Substitutions in a minibinder against a Cyanovirin-N domain-containing protein

The target is a Cyanovirin-N domain-containing protein from leotiomyceta.

Target sequence: MKPSTIFISAISYVSLASSAAIANPDDSLNALEKRSCFKTGASYGAEKAAANKAALTACSGALTGTYSKRETRVKCYPIGNNKVVMLTIGLTGKNAPSSRTIYSQECFDGLSKEIECSKGGDTTYGNWRYRADPNEGSC

Starting binder sequence: DNSFLIALKKVLKELQRQLKTQKKRLAFVKNEIKEEERKGGDKDEIKRLKKFRKEFKKRIASLEIQIIITKILIKIHLYLNQ

Modelled complex:
Amino acid sequence: MKPSTIFISAISYVSLASSAAIANPDDSLNALEKRSCFKTGASYGAEKAAANKAALTACSGALTGTYSKRETRVKCYPIGNNKVVMLTIGLTGKNAPSSRTIYSQECFDGLSKEIECSKGGDTTYGNWRYRADPNEGSC
Amino acid sequence: DNSFLIALKKVLKELQRQLKTQKKRLAFVKNEIKEEERKGGDKDEIKRLKKFRKEFKKRIASLEIQIIITKILIKIHLYLNQ
Repeated sequence: MKPSTIFISAISYVSLASSAAIANPDDSLNALEKRSCFKTGASYGAEKAAANKAALTACSGALTGTYSKRETRVKCYPIGNNKVVMLTIGLTGKNAPSSRTIYSQECFDGLSKEIECSKGGDTTYGNWRYRADPNEGSC
Repeated sequence: DNSFLIALKKVLKELQRQLKTQKKRLAFVKNEIKEEERKGGDKDEIKRLKKFRKEFKKRIASLEIQIIITKILIKIHLYLNQ
């Protein structure tokens, strides 16, 4: 393989990878410009692992699938110790298409990031809004 | 050149960050499977968790391949510019 062919291919790879991972700045900038973690309200406390399990359950069907533009779905799960987690996904991001499908891994990745906030969070990443909000009480 | 090498190193760092995150989530899913099996949990729940495990394993394998390719490109760039 000629050196110039290798170099041209490597430039193409970096441009593609940079565009996919780094240079989709609207999605990244939207996430960075919004407060993702709530500063007040109920905390997960010892029930954070149960909240993450609720996200796995939600992302096995209830919150996955094809959303219309501006559609939001909400599910409530008990997490023990008189606490629940309210899980929200919405196709409500800026420039969201008329419809888009979210699958289980993307669903869980998004909700799990919000569950990492001790009091919950509500952040839009690209087209998708993810909210995970611990509350006292029952569903 | 130097800007191309910087870009490759940035891609490598991001892929490694993503790999670390996906490995943490895989570990969580593996632990949930272990807990459900220990307590004689619902077979459908265990099946769902195993599907998640498979999906995470696939993504981790893809990230590992991309990291290898990026490291090779860095090596080639350094060789061609010595």

All structures and binding outcomes here are computed predictions, and none has been measured in an experiment.

Problem: Is the F56S variant, altered in the binder's second helix, predicted to be a stronger binder than the starting design?

Solution: No, weaker. The binder's F56 rests against target Q105 and F108, and with serine the complex cannot be modelled reliably. The ring may help seat this version of the binder. The starting design remains the baseline, the best design so far.

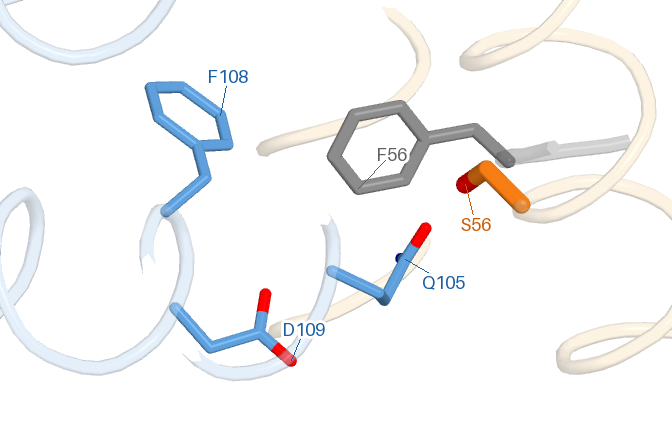
F56S beside target Q105, F108 and D109, with the old side chain in gray, the new one in orange and target residues in blue. The close-ups each come from a single predicted structure, whose polar contacts are dashed; only those that persist from model to model count as bonds in the text.

Problem: Would L49F, in the second helix, make the binder better?

Solution: Probably, yes; predicted binding improves. Leucine only grazes target L56, whereas the larger phenylalanine lies against both K53 and L56, probably covering more nonpolar surface. Binder R17 also gains a salt bridge to target D27, and binder E45 a hydrogen bond to target T57. This candidate becomes the baseline.

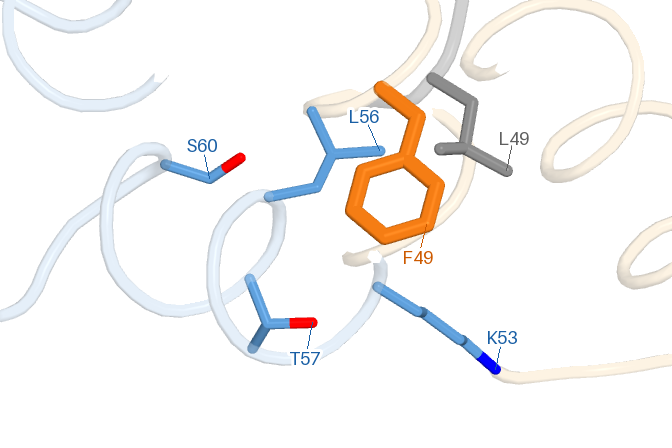
L49F with target K53, L56, T57 and S60.

Problem: True or false: with R25S, in the first helix, the binder is no longer predicted to bind as well as the baseline.

Solution: True, it is expected to bind less well. Arginine forms salt bridges with target D26 and D109, hydrogen bonds to the D109 backbone and leans on target F108. Serine keeps only the F108 contact, and apparently nothing makes up for the lost charge pairing. R25 stays.

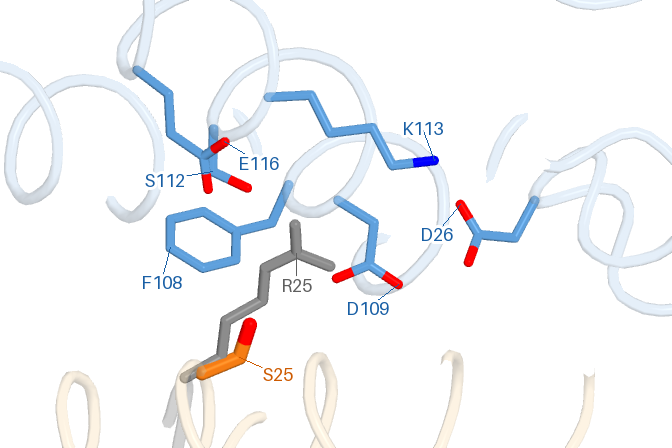
R25S among target D26, F108, D109 and their neighbours.

Problem: Would the E32D variant, changed in the first helix, be expected to bind less well than the baseline?

Solution: Yes, far less well in the prediction. Glutamate lies against target K53 and L56, while the aspartate candidate has no dependable placement. The charge is unchanged, so the cause may be a carboxylate held closer to the backbone, or aspartate's poor fit in helices. E32 stays.

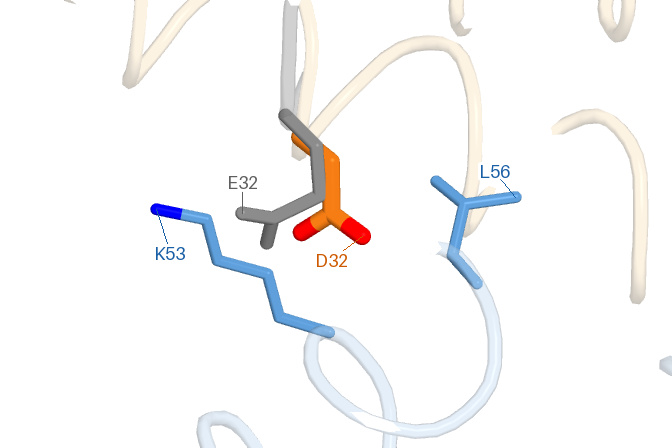
E32D next to target K53 and L56.

Problem: Is the R48L variant, altered in the second helix, a stronger binder in the prediction?

Solution: No, it is predicted to be weaker. Both side chains touch target S60, so the local contact does not explain the drop. Some contacts appear elsewhere, but binder Q22 loses hydrogen bonds to target Q105 and D109, and binder K24 its salt bridge to target E116. The baseline stands.

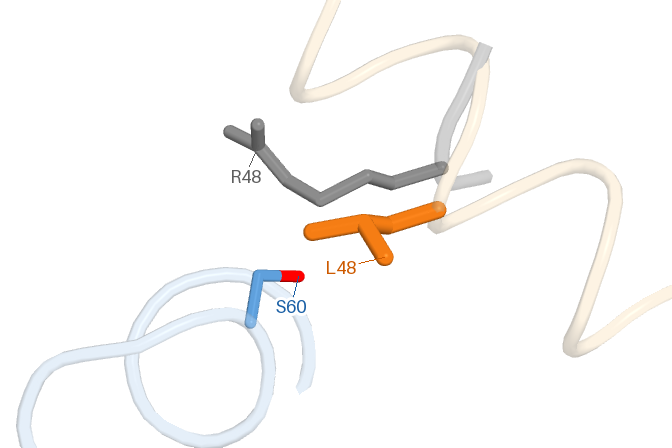
R48L beside target S60.

Problem: Would R25M, in the first helix, make the binder better?

Solution: Probably not; predicted binding looks far worse, and no trustworthy bound arrangement emerges. Methionine is long and flexible like arginine but cannot form its salt bridges to target D26 and D109. Length alone seems insufficient, though why the drop is larger than with serine is unclear. R25 is kept.

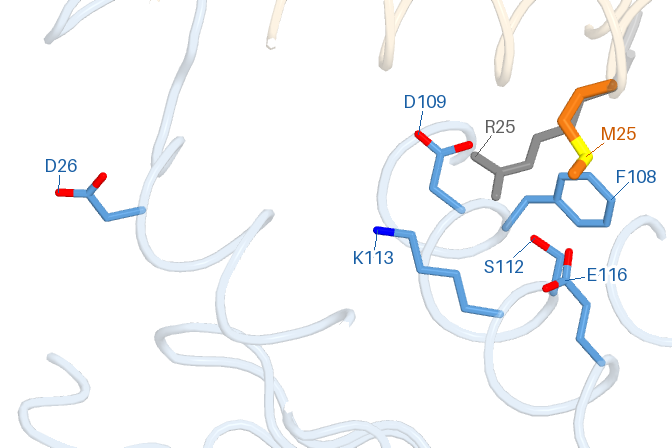
R25M with target residues including D26, F108 and D109.

Problem: True or false: with F56S added to the second helix alongside F49, predicted binding falls below the baseline.

Solution: False; it is predicted to bind better now. Serine gives up the ring's contact with target F108 and only brushes Q105, but binder F52 gains a backbone hydrogen bond to that glutamine and binder E55 settles against it. Binder F49 also reaches target T57. Only L49F separates this candidate from the earlier F56S, so F49 may anchor the helix well enough for it to settle without the bulky F56. This is the new baseline.

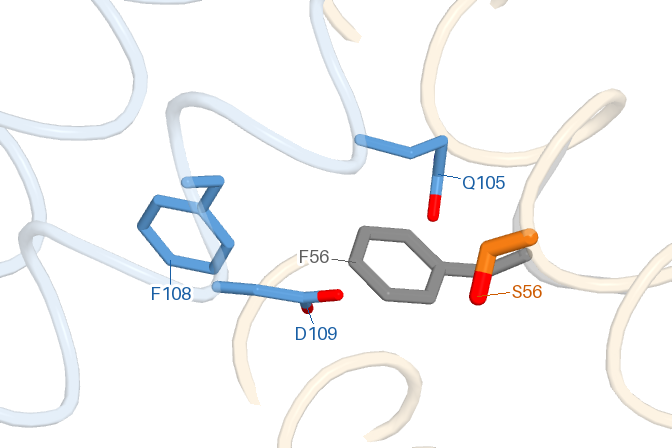
F56S near target Q105, F108 and D109.

Problem: Would the F52V variant, changed in the second helix, be expected to bind less well than the baseline?

Solution: Yes, predicted binding is far poorer. Binder F52 nestles among target L56, S104, Q105 and F108, and with valine the binder's position becomes uncertain. A short, branched side chain probably cannot span this patch. F52 stays.

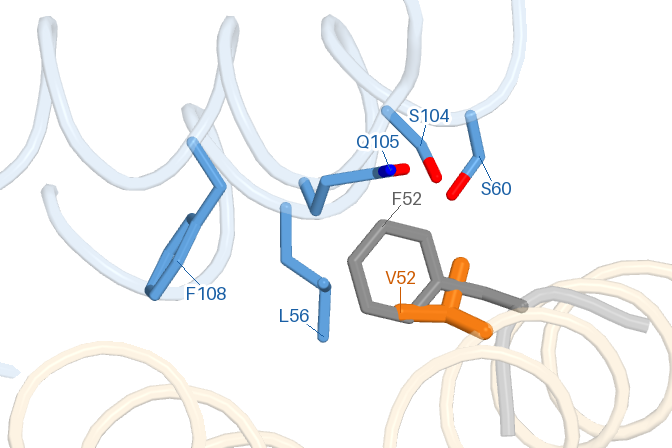
F52V amid target L56, S60, S104, Q105 and F108.

Problem: Is the variant with R25V in the first helix and R59V in the second predicted to be a stronger binder?

Solution: No, it is predicted to bind about as well. Both salt bridges to target D109 disappear, while binder V25 touches target F108 and binder V59 meets target I22. Binder F28 and E32 also pick up target L56. Added nonpolar contact may offset the lost charges, so R25 is not indispensable in every setting. Neither substitution is kept.

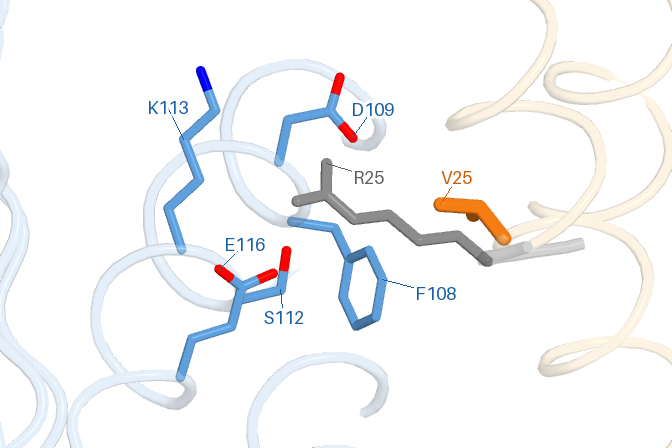
R25V with target F108, D109, S112, K113 and E116.

Problem: Would L80S, near the end of the second helix, make the binder better?

Solution: Probably not; predicted binding looks unchanged. Leucine touches target I6, whereas serine makes no lasting contact, which suggests that this outlying position contributes little. The baseline keeps L80.

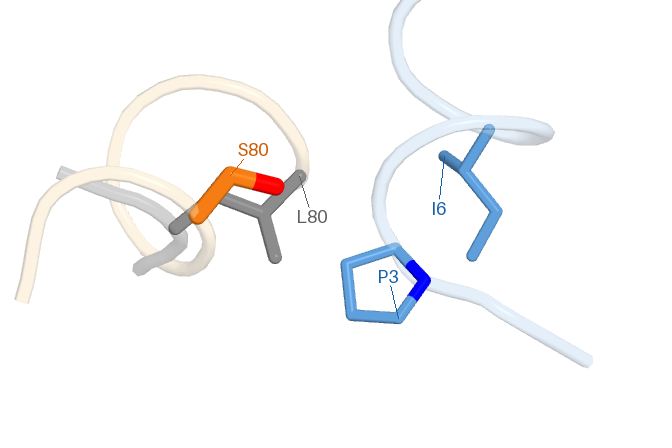
L80S near target P3 and I6.

Problem: True or false: with S56A, in the second helix, the binder is no longer predicted to match the baseline.

Solution: False; it is expected to bind about as well. Alanine, like serine, only skims target Q105, so the hydroxyl appears unimportant and either small residue seems to serve. S56 stays.

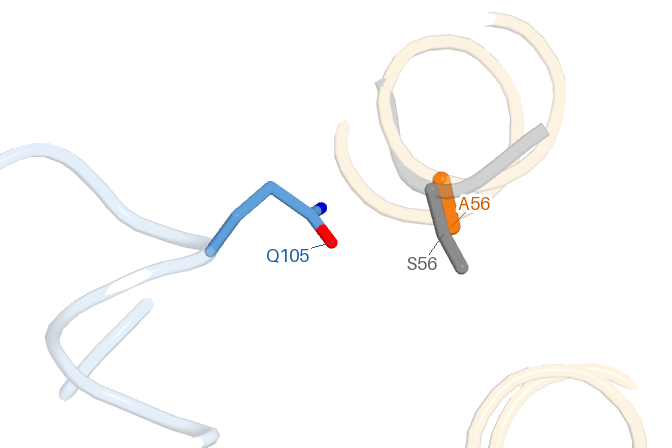
S56A beside target Q105.

Problem: Would the F49V variant, changed in the second helix, be expected to bind less well than the baseline?

Solution: Yes, far less well, as modelled. Phenylalanine covers target L56, T57 and S60, but valine reaches only L56. Target Q105 also loses its backbone hydrogen bond with binder F52 and its contact with binder E55, supporting the idea that the ring positions this whole stretch of helix. F49 is kept.

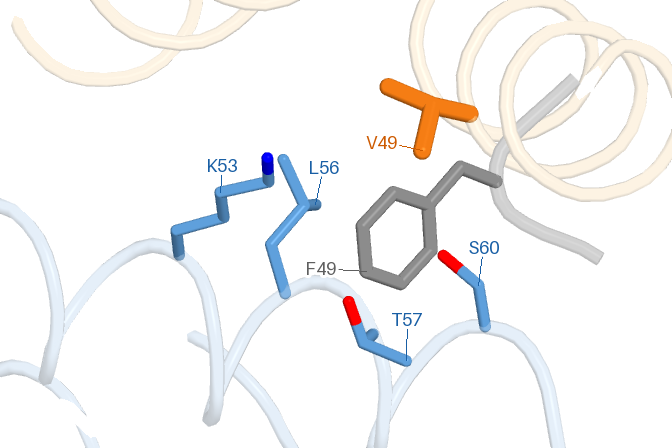
F49V facing target K53, L56, T57 and S60.

Problem: Is the variant with E14I and E32V, both in the first helix, predicted to be a stronger binder?

Solution: Yes, stronger. Binder position 14 trades contact with target L29 for target L32. Binder V32 keeps the glutamate's contact with target K53 and adds L56. Nonpolar side chains plausibly suit these leucines better than carboxylates do, but neither substitution can be credited alone. Both enter the baseline.

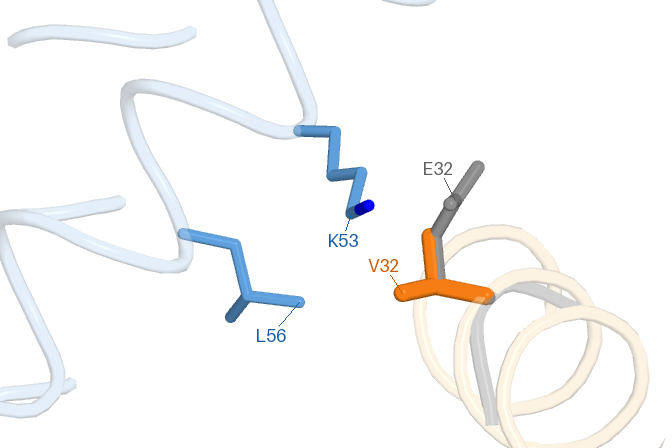
E32V beside target K53 and L56.

Problem: Would T70F, in the second helix, make the binder better?

Solution: Probably not; the prediction is about the same. Threonine's hydrogen bond to target Y13 gives way to a ring resting on target A17, apparently an even exchange. T70 stays.

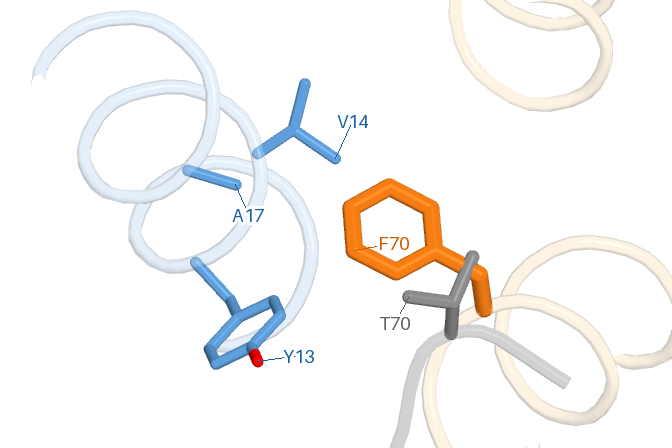
T70F with target Y13, V14 and A17.

Problem: True or false: with V29Y in the first helix and L80Y in the second, predicted binding falls below the baseline.

Solution: True, it is predicted to bind far less well. Binder V29 sits against target L56, but tyrosine meets target F108 and hydrogen bonds to D109 as the whole binder shifts. Binder Y80 loses the leucine's contact with target P3. Crowding at position 29 is a plausible cause, although the two effects are not separated. Both substitutions are dropped.

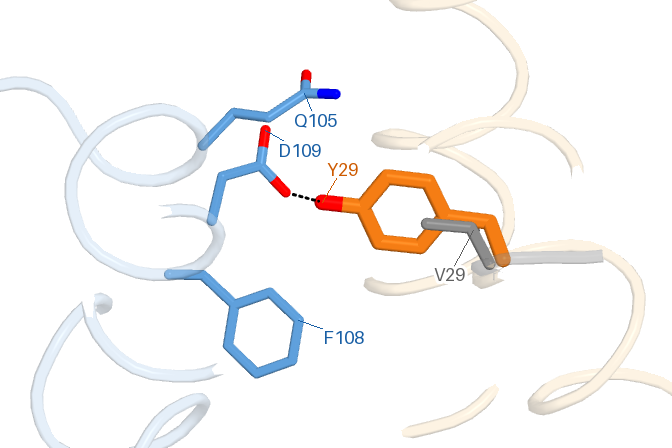
V29Y with target Q105, F108 and D109, the old binder superimposed on the new pose.

Problem: Would the variant with F49L and I76R, both in the second helix, be expected to bind less well than the baseline?

Solution: Yes, the predicted loss is large. Binder L49 retains target L56 but lets go of T57 and S60, and binder R76 does not hold the isoleucine's contact with target I6. This agrees with the earlier preference for F49, though a charge beside a nonpolar patch may also cost something. The baseline stands.

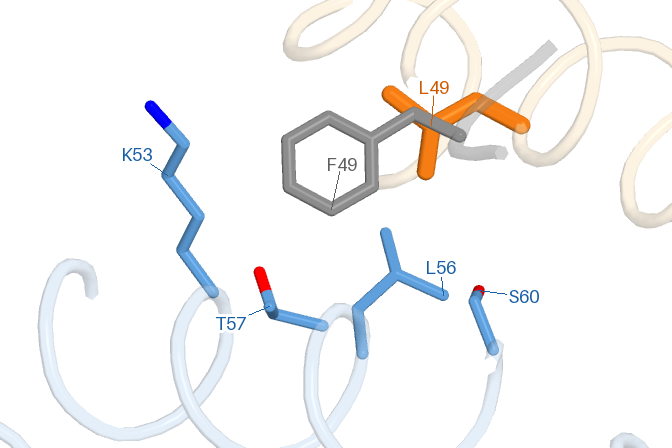
F49L near target K53, L56, T57 and S60.

Problem: Is the L73I variant, altered in the second helix, a stronger binder in the prediction?

Solution: No, it is expected to bind about as well. Leucine touches target A10 and Y13, while the differently branched isoleucine keeps only Y13. The lost contact seems dispensable, and L73 stays.

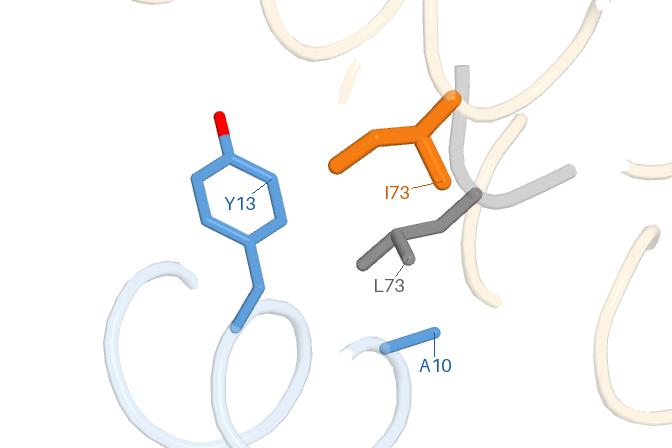
L73I beside target A10 and Y13.

Problem: Would Q22S in the first helix, together with R59K in the second, make the binder better?

Solution: Probably not; predicted binding looks unchanged. Serine loses the glutamine's hydrogen bond to target D109, while lysine preserves the salt bridge to D109 and adds one to target D26. Binder F49 also exchanges target T57 and S60 for K53. The gains and losses may cancel, and neither substitution is kept.

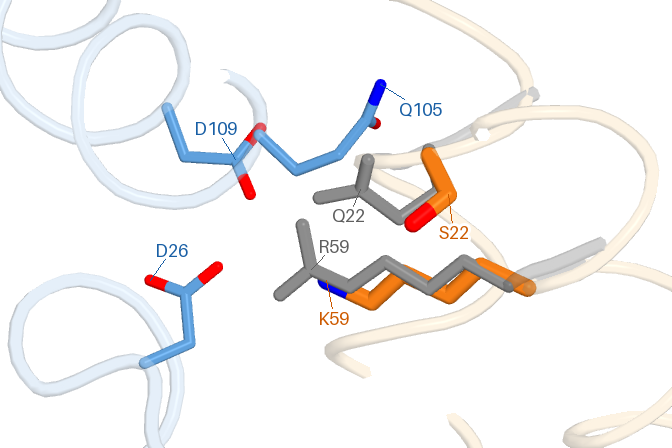
R59K and Q22S with target D26, Q105 and D109.

The best design overall carries E14I, E32V, L49F and F56S, and is predicted to bind far better than the start, with a confidently modelled interface.

Final binder sequence: DNSFLIALKKVLKILQRQLKTQKKRLAFVKNVIKEEERKGGDKDEIKRFKKFRKESKKRIASLEIQIIITKILIKIHLYLNQ

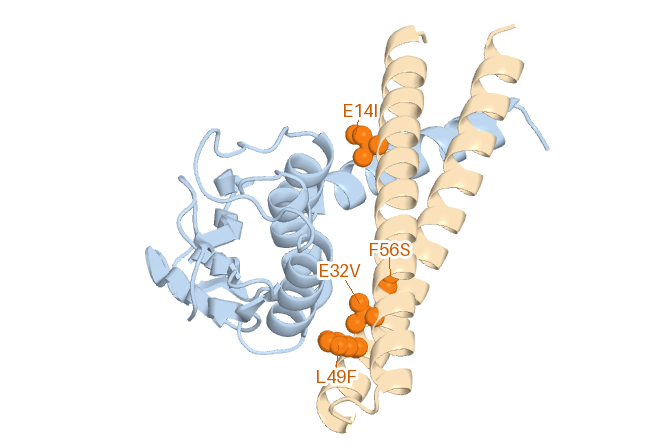
The whole final complex, with the target in pale blue, the binder in pale orange and side chains that differ from the start as orange spheres.

Against this target, the predictions favor large aromatic side chains at binder positions 49 and 52, covering target L56, T57 and S60 and extending to S104, Q105 and F108. With F49 present, they prefer a small residue, serine or alanine, at binder position 56. On the binder's first helix, F28, V29 and V32 add nonpolar contact around target K53, L56 and F108, and the pair I14 and V32 is favored over two glutamates.

Target D109 pairs with positive side chains at binder positions 25 and 59, although valines at both together fare about as well. Binder positions 70, 73 and 80, along the target's N-terminal segment, tolerate the single substitutions tried without gaining from them.

The predictions disfavor smaller side chains at binder positions 49 and 52, aspartate at 32, leucine at 48, serine or methionine as a lone change at 25, and tyrosines at 29 and 80 together.